# Editing a nanobody against a Bdellovibrio bacteriovorus RNA-binding protein

Target, an RNA-binding protein from Bdellovibrio bacteriovorus: MVGKGDGNDVVVIRRNGLGSQVQSGDSDKDPVDVRERVRFVLQEMLSCLVAEPSQTTVRVSVGSKTTLYEIDTVSADFGRIVGSKGRTIESMRCLVAAMCGSAGFRAVLQIKDEARFVRKT

Starting nanobody, numbered sequentially rather than by an antibody scheme: QVQLQESGGGLVQAGGSLRLSCAASGSTIRYYDVGWYRQAPGKLRELVAAISYNGKTKYADSVKGRFTISRDNAKNTVYLQMNSLKAEDTAVYYCNAKPGPAPKADQYWGQGTQVTVSS

Co-folded model of the target and the binder:
């Protein structure tokens, strides 16, 4: 097969047409497993950024189209999470979208009651 | 979102052994702290053993040296090996899981498995 050359032989399967999607044994790529892994990663990142890790929690809500990661924190740590010119929170938003998109689902990251913090500052 | 199912309970003679299993579904428990609690009739539920997401263990004084908690993340399961069982170990044993280092996170409980130690 000329045009095939590479696509489907050895394990061929990973290329396409059949491969990886049919092999459901890879739990590392399972959206359910990735969703929890991303929550854990976010929680650990926040614990390194905030002054009071015991007051900051990442919660996950699975909606019909989108997974929501919500940061529940205290006002004293809001600025640390947002970062200069919002660069820290925006970087985290980009990482969440990329990690979850690679696993096949859409996700957003928000700070619970963010308007309360932003309007005062 | 995590469902927990305990198994392995039953009737055993004093001095005997049992191994309890807590199988999780709905999410990976790789990043969860998991514990075994027990409750005898008329008593409060008490911690028996816990294992953190990073593998650190904790035991109630009454079971140290006799019970061993372990986890198998590939099988999404946590175990409690109970040796040298005594009558006072008779109770319903419950599995509990909560997301690691998140003190305000929701907790999940199994339905429990009965352990009865006869003399």
């Amino acid at each position: 097969m000329v045009g095939k050359g590479d696509g489907n032989d050895v394990v061929v399967i990973r290329r396409n047409g059949l491969g990886s999607q049919v092999q459901s044994g890879d739990s590392d790529k399972d959206p359910v497993d990735v969703r929890e892994r991303v929550r854990f990663v976010l929680q650990e990142m926040l614990s390194c950024l905030v002054a009071e890790p015991s007051q900051t929690t990442v919660r996950v809500s699975v909606g019909s189209k989108t997974t929501l990661y919500e940061i529940d924190t205290v006002s004293a740590d809001f600025g640390r999470i947002v970062g200069s010119k919002g660069r820290t929170i925006e970087s985290m938003r980009c990482l969440v979208a990329a990690m979850c998109g690679s696993a096949g689902f859409r996700a957003v990251l928000q700070i619970k009651d963010e308007a309360r913090f932003v309007r005062k500052t | 979102q995590v469902q927990l199912q305990e198994s392995g309970g039953g009737l055993v003679q004093a001095g005997g052994s049992l191994r309890l299993s807590c199988a999780a579904s709905g999410s990976t428990i790789r990043y969860y702290d998991v514990g075994w609690y027990r409750q005898a009739p008329g008593k409060l539920r008490e911690l028996v053993a816990a294992i953190s997401y990073n593998g650190k263990t904790k035991y109630a004084d009454s079971v140290k040296g006799r019970f061993t908690i372990s986890r198998d993340n590939a099988k999404n399961t946590v175990y409690l090996q109970m040796n040298s069982l005594k009558a006072e170990d008779t109770a319903v044993y419950y599995c509990n899981a909560k997301p690691g280092p998140a003190p305000k996170a929701d907790q999940y409980w199994g339905q429990g498995t009965q352990v009865t130690v006869s003399s």

All structures and binding outcomes here were computed, not measured.

## 1. Tyr53Asp/Gly100Ser

The way I read the prediction, Tyr53Asp/Gly100Ser was a large loss for binding against the parent, here the starting design. Binder Tyr53 in CDR2 had rested against target Phe40, while Gly100 in CDR3 had grazed target Arg39. The variant could not be placed reliably. Trading an aromatic contact for a charge may have hurt, but neither edit was tested alone.

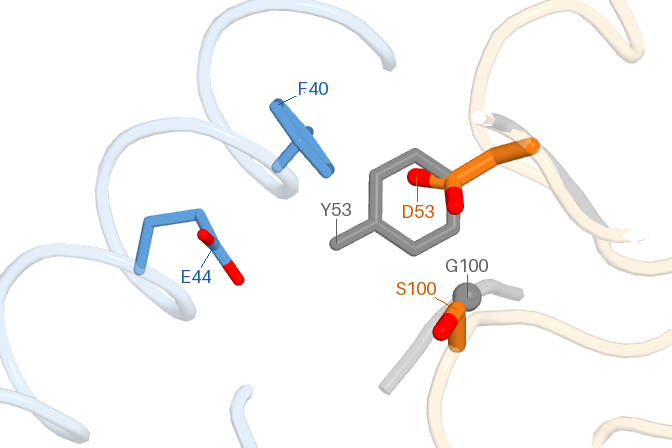
Tyr53Asp/Gly100Ser laid onto the parent's pose near target Phe40 and Glu44, with old side chains gray, new ones orange and target residues blue. In every panel, a dashed line is a polar contact in that particular model; the text counts only contacts that most of the models share.

## 2. Ala102Ser

As for Ala102Ser, the binder ended up with about the same predicted affinity. In CDR3, Ala102 had brushed target Gln43 and Thr57, and serine added a hydrogen bond to Gln43. That bond perhaps only repaid the cost of taking the hydroxyl out of water. Alanine stayed.

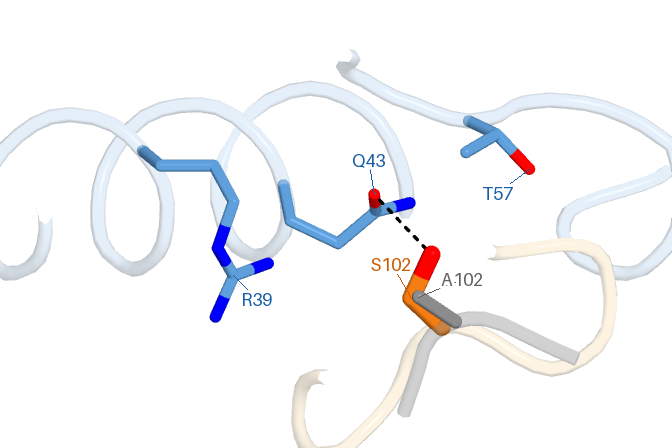
Ala102Ser beside target Arg39, Gln43 and Thr57.

## 3. Thr28His/Pro101Glu

Thr28His/Pro101Glu was predicted to be a major setback. Thr28 in CDR1 had lain against target Asp33 and Glu36, and Pro101 in CDR3 against target Phe40. No dependable pose emerged, so crowding by histidine or repulsion between the new glutamate and target Glu44 remained guesses.

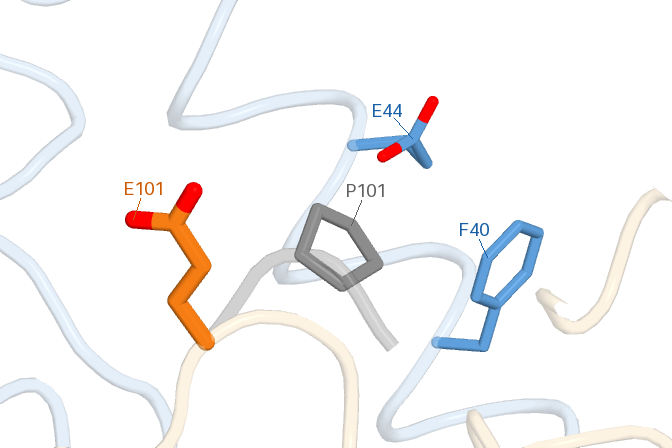
Pro101Glu laid onto the parent's pose near target Phe40 and Glu44.

## 4. Tyr53Ile/Gly100Asp

The binder with Tyr53Ile/Gly100Asp fell far short of the parent in predicted binding, and its placement was uncertain. Isoleucine kept binder position 53 hydrophobic but lacked the ring that had met target Phe40. As in trial 1, the damage could have come from losing that ring, losing the glycine beside target Arg39, or both.

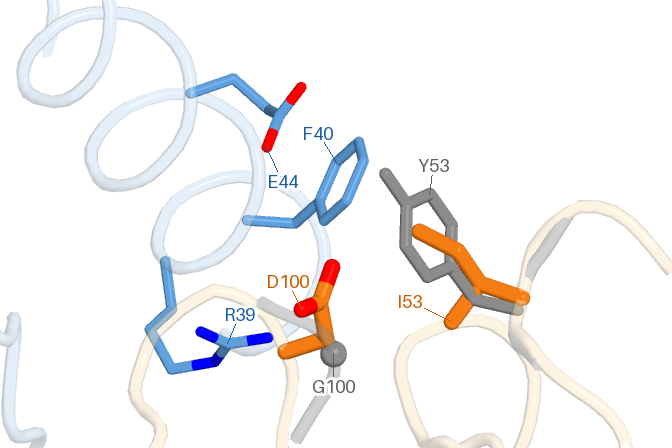
Tyr53Ile/Gly100Asp laid onto the parent's pose near target Arg39, Phe40 and Glu44.

## 5. Arg30Asn/Gly100Pro

With Arg30Asn/Gly100Pro installed, the nanobody was modelled as an inferior binder. Arg30 in CDR1 had sat near the like-charged target Arg37, so a neutral replacement might have eased repulsion. Proline, however, may have forbidden a backbone shape that binder Gly100 allowed. There was no trustworthy pose in which to check either idea.

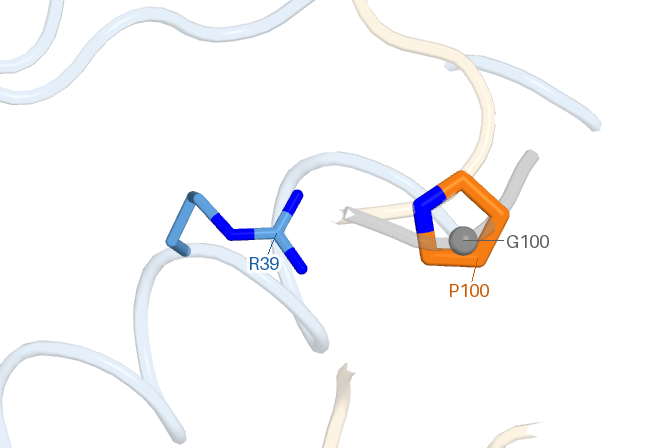
Gly100Pro beside target Arg39.

## 6. Arg30Lys/Tyr31Val

Predicted affinity after Arg30Lys/Tyr31Val stood far below the parent's. Lysine preserved the charge at binder position 30, whereas valine removed a CDR1 ring that had spanned target Glu36, Arg37 and Phe40. I suspected the lost ring, although the paired edits and an unresolved pose left that unproven.

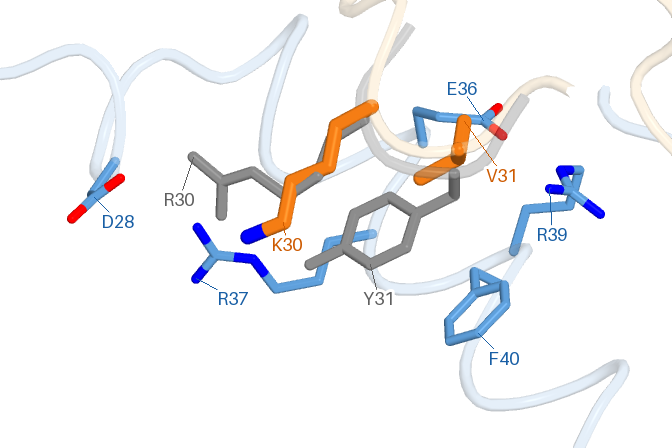
Arg30Lys/Tyr31Val laid onto the parent's pose near target Asp28, Glu36, Arg37, Arg39 and Phe40.

## 7. Pro101Gly

As I saw it, Pro101Gly was a predicted gain for binding, and it became the parent. The binder gave up proline's packing against target Phe40, and glycine only skimmed target Gln43. Those contacts did not explain the gain; removing proline's backbone restriction may have let CDR3 settle more comfortably.

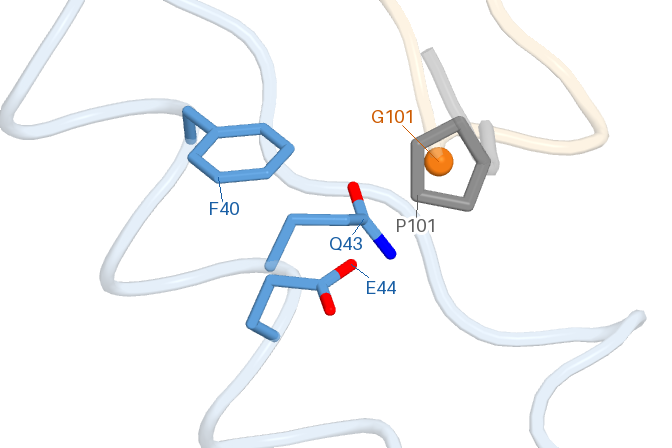
Pro101Gly beside target Phe40, Gln43 and Glu44.

## 8. Ser27Asp/Gly101Thr

As for Ser27Asp/Gly101Thr, the design ended up binding far worse in the prediction, with no reliable pose. Ser27 in CDR1 had lightly touched target Val32 and Glu36, so aspartate risked placing one acid beside another. Branched threonine may also have fitted poorly where binder Gly101 had approached target Gln43.

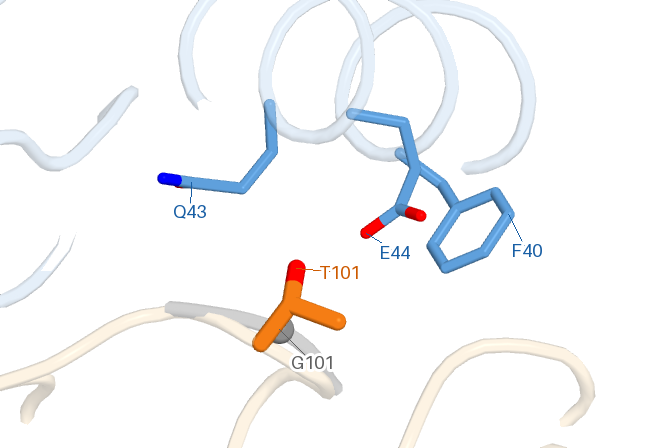
Gly101Thr laid onto the parent's pose near target Phe40, Gln43 and Glu44.

## 9. Pro103Ile

Pro103Ile was computed to be a setback. Isoleucine in CDR3 leaned on target Ser54 as proline had, but neighbouring binder Lys104 lost its hydrogen bond to target Gln55 and its backbone hydrogen bond to target Arg59. The cost therefore seemed to fall next door to the edit.

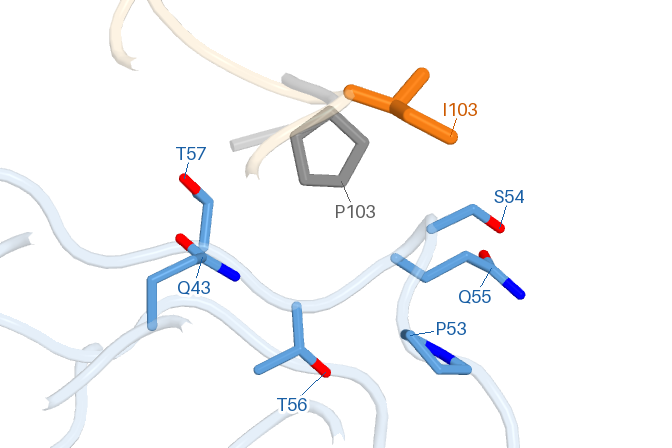
Pro103Ile beside target Gln43 and the stretch from Pro53 to Thr57.

## 10. Thr28Gln/Gly101Leu

The binder with Thr28Gln/Gly101Leu was predicted to underperform the parent badly. Glutamine replaced the compact threonine against target Asp33 and Glu36, while leucine introduced hydrophobic bulk near the polar target Gln43. Either could have disturbed the fit, but the pose was too uncertain to tell.

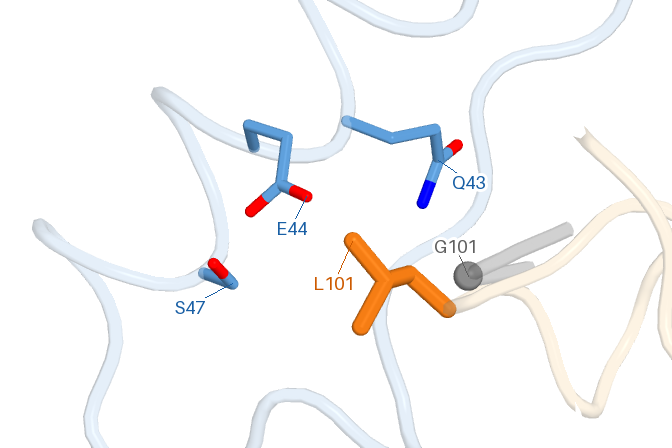
Gly101Leu beside target Gln43, Glu44 and Ser47.

## 11. Pro103Leu/Ala105Lys

With Pro103Leu/Ala105Lys installed in CDR3, the nanobody was modelled as a roughly equivalent binder, and the parent stayed. The pose shifted, taking binder position 103 from target Ser54 to Gln43, Leu46, Ser47, Pro53 and Thr56. Binder Lys105 found no steady partner, where alanine had grazed target Thr57 and Arg59.

Among other changes, binder Arg30 gained a salt bridge to target Asp33 but approached target Arg37, and binder Gly100 and Lys104 lost hydrogen bonds. Gains and losses apparently cancelled.

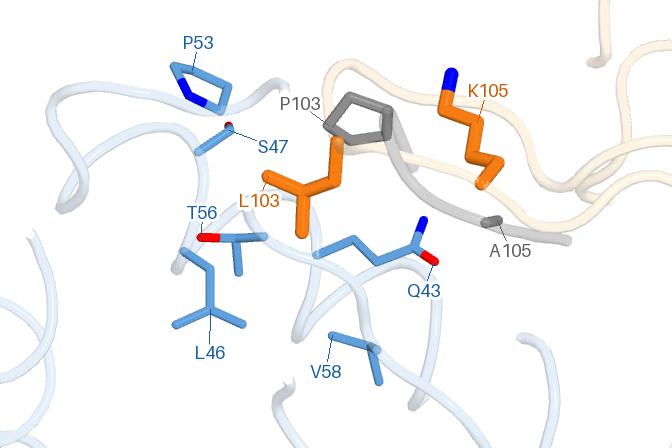
Pro103Leu/Ala105Lys, with the parent laid onto the new pose, near target Gln43, Leu46, Ser47, Pro53, Thr56 and Val58.

## 12. Gly26Leu

Computed affinity after Gly26Leu stood above the parent's, and the edit was carried forward alongside Gly101. Both glycine and leucine at this CDR1 position made only glancing contact with target Val32. The contacts offered no explanation, though an effect on loop shape was possible.

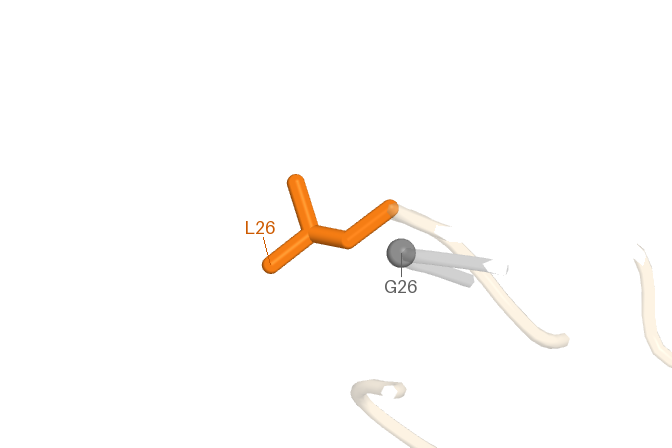
Gly26Leu, with no target residue close enough to draw.

## 13. Leu26Gly/Gly101Leu

To my eye, Leu26Gly/Gly101Leu was a heavy predicted loss for binding. Binder position 26 still just reached target Val32. Leu101 packed against target Phe40, Gln43 and Glu44 and made a backbone hydrogen bond to Gln43, far more than glycine had done.

Elsewhere, binder Tyr31 lost its backbone hydrogen bond to target Arg39, and binder Asp106 its salt bridge to target Arg59. Local packing may have come at the wider interface's expense, but undoing trial 12 probably contributed too.

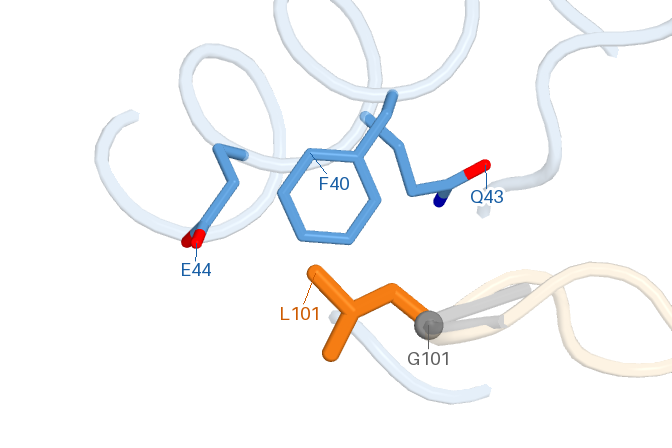
Gly101Leu beside target Phe40, Gln43 and Glu44.

## 14. Gly101Asn/Pro103Gln

As for Gly101Asn/Pro103Gln, the design ended up with better predicted binding and became the parent. Where glycine had only brushed the target, Asn101 hydrogen-bonded to target Arg39, Glu44 and the Phe40 backbone, and packed against Phe40 and Gln43. Its amide, both donor and acceptor, plausibly suited this patch of mixed charge.

Binder Gln103 kept proline's packing against target Ser54 but not Thr56. Binder Ser27 gained a hydrogen bond to target Glu36, while binder Tyr31 and Gly100 lost backbone bonds to target Arg39. This trial alone could not divide the credit.

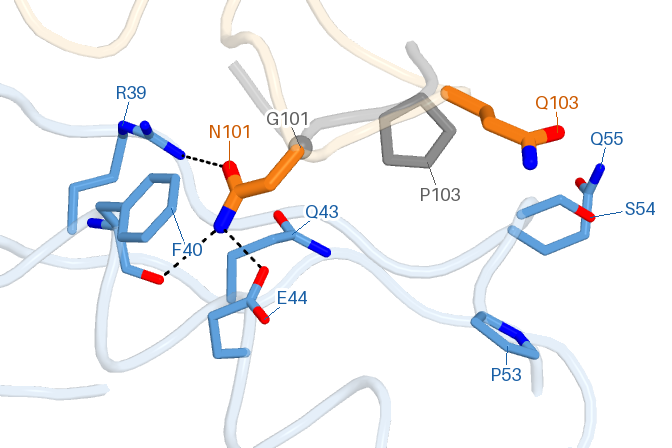
Gly101Asn/Pro103Gln beside target Arg39, Phe40, Gln43, Glu44 and Pro53 to Gln55.

## 15. Gln107Glu

Gln107Glu was predicted to be a wash and was not kept. Neither residue at this CDR3 position made lasting contact with the target, so the added charge presumably had little to act on.

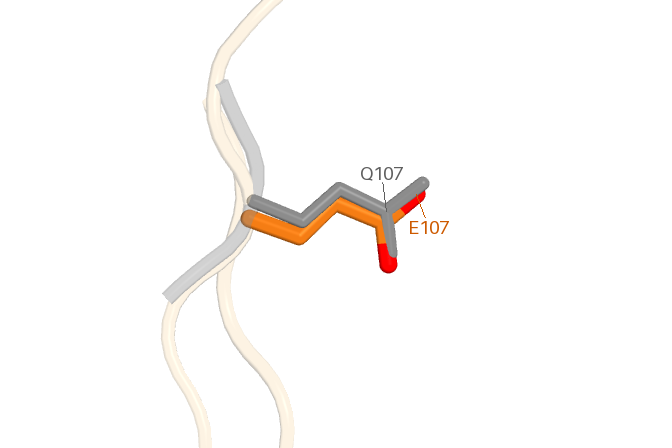
Gln107Glu, with no target residue near enough to show.

## 16. Asn101Gly/Ala102Ser

The binder with Asn101Gly/Ala102Ser trailed the parent in modelled affinity. Asparagine's hydrogen bonds gave way to faint contact with target Gln43 and Glu44. Binder Ser102 kept alanine's packing against target Gln43 and bonded to target Thr57, but binder Lys104 lost its backbone bond to that threonine. Given serine's neutrality in trial 2, the missing asparagine seemed the likelier cause.

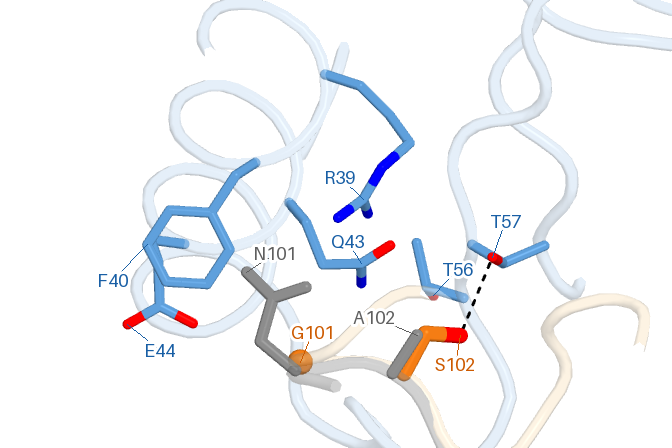
Asn101Gly/Ala102Ser beside target Arg39, Phe40, Gln43, Glu44, Thr56 and Thr57.

## 17. Asn101Gly

With Asn101Gly installed alone, the nanobody was expected to be an inferior binder. The pose shifted, and binder Tyr31 and Gly100 picked up hydrogen bonds to target Arg37 and Arg39, respectively. These apparently could not replace asparagine's bonds to target Arg39, Phe40 and Glu44. Because binder Gln103 remained, this comparison isolated a benefit from Asn101.

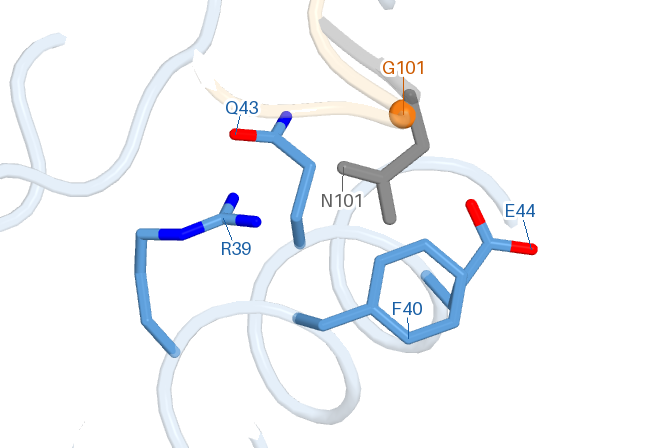
Asn101Gly beside target Arg39, Phe40, Gln43 and Glu44.

## 18. Lys56Arg/Ala102Ser

Predicted affinity after Lys56Arg/Ala102Ser stood about level with the parent's, and neither edit was kept. Position 56 in CDR2 had no steady target contact either way. Binder Ser102 again bonded to target Thr57 while binder Lys104 lost its bond there, and binder Ser27 let go of target Glu36. It looked like an even exchange.

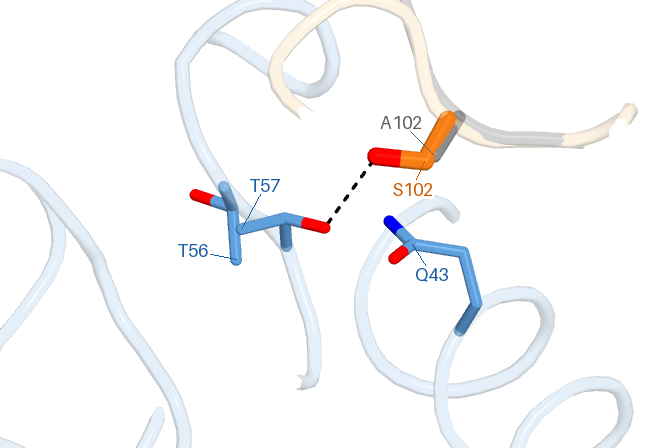
Ala102Ser beside target Gln43, Thr56 and Thr57.

## What this target wants from a binder

The best design came from trial 14 and differed from the start by Gly26Leu/Pro101Asn/Pro103Gln. Its predicted binding was far better than the starting design's, with moderate confidence in the modelled interface.

Final nanobody: QVQLQESGGGLVQAGGSLRLSCAASLSTIRYYDVGWYRQAPGKLRELVAAISYNGKTKYADSVKGRFTISRDNAKNTVYLQMNSLKAEDTAVYYCNAKPGNAQKADQYWGQGTQVTVSS

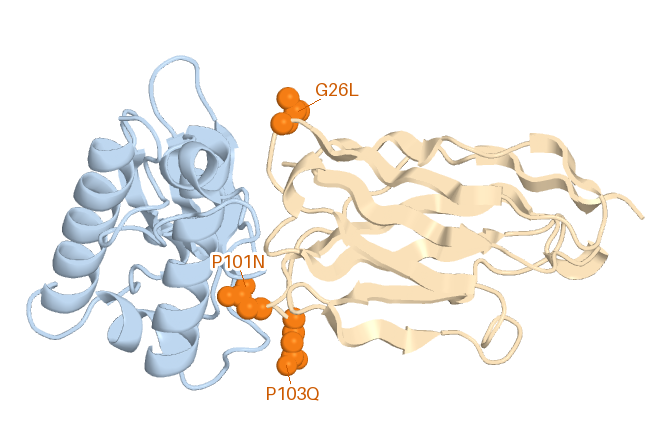
The whole final complex, with the target pale blue, the binder pale orange and side chains that differ from the start as orange spheres.

The predictions favored a compact amide at binder position 101, bonding to target Arg39, Phe40 and Glu44. Asparagine beat glycine there, and glycine beat proline. They also favored leucine at binder position 26, for reasons the contacts did not reveal. Gln103 was accommodated against target Ser54, but its own contribution was never isolated.

Along the target helix, the favored design held the aromatic binder residues Tyr31 and Tyr53 against Phe40, and Ser27, Thr28 and Tyr32 around target Glu36. Binder Pro99 and Ala102 rested on target Arg39 and Gln43. Salt bridges joined binder Arg30 to target Asp28 and Asp33, binder Lys104 to target Asp72, and binder Asp106 to target Arg59.

The predictions disfavored isoleucine at binder position 103. They also disfavored every variant that replaced binder Thr28, Tyr31, Tyr53 or Gly100, or put glutamate, threonine or leucine at 101, though all that evidence came from paired edits. Extra local contacts often brought no predicted gain when bonds elsewhere were lost.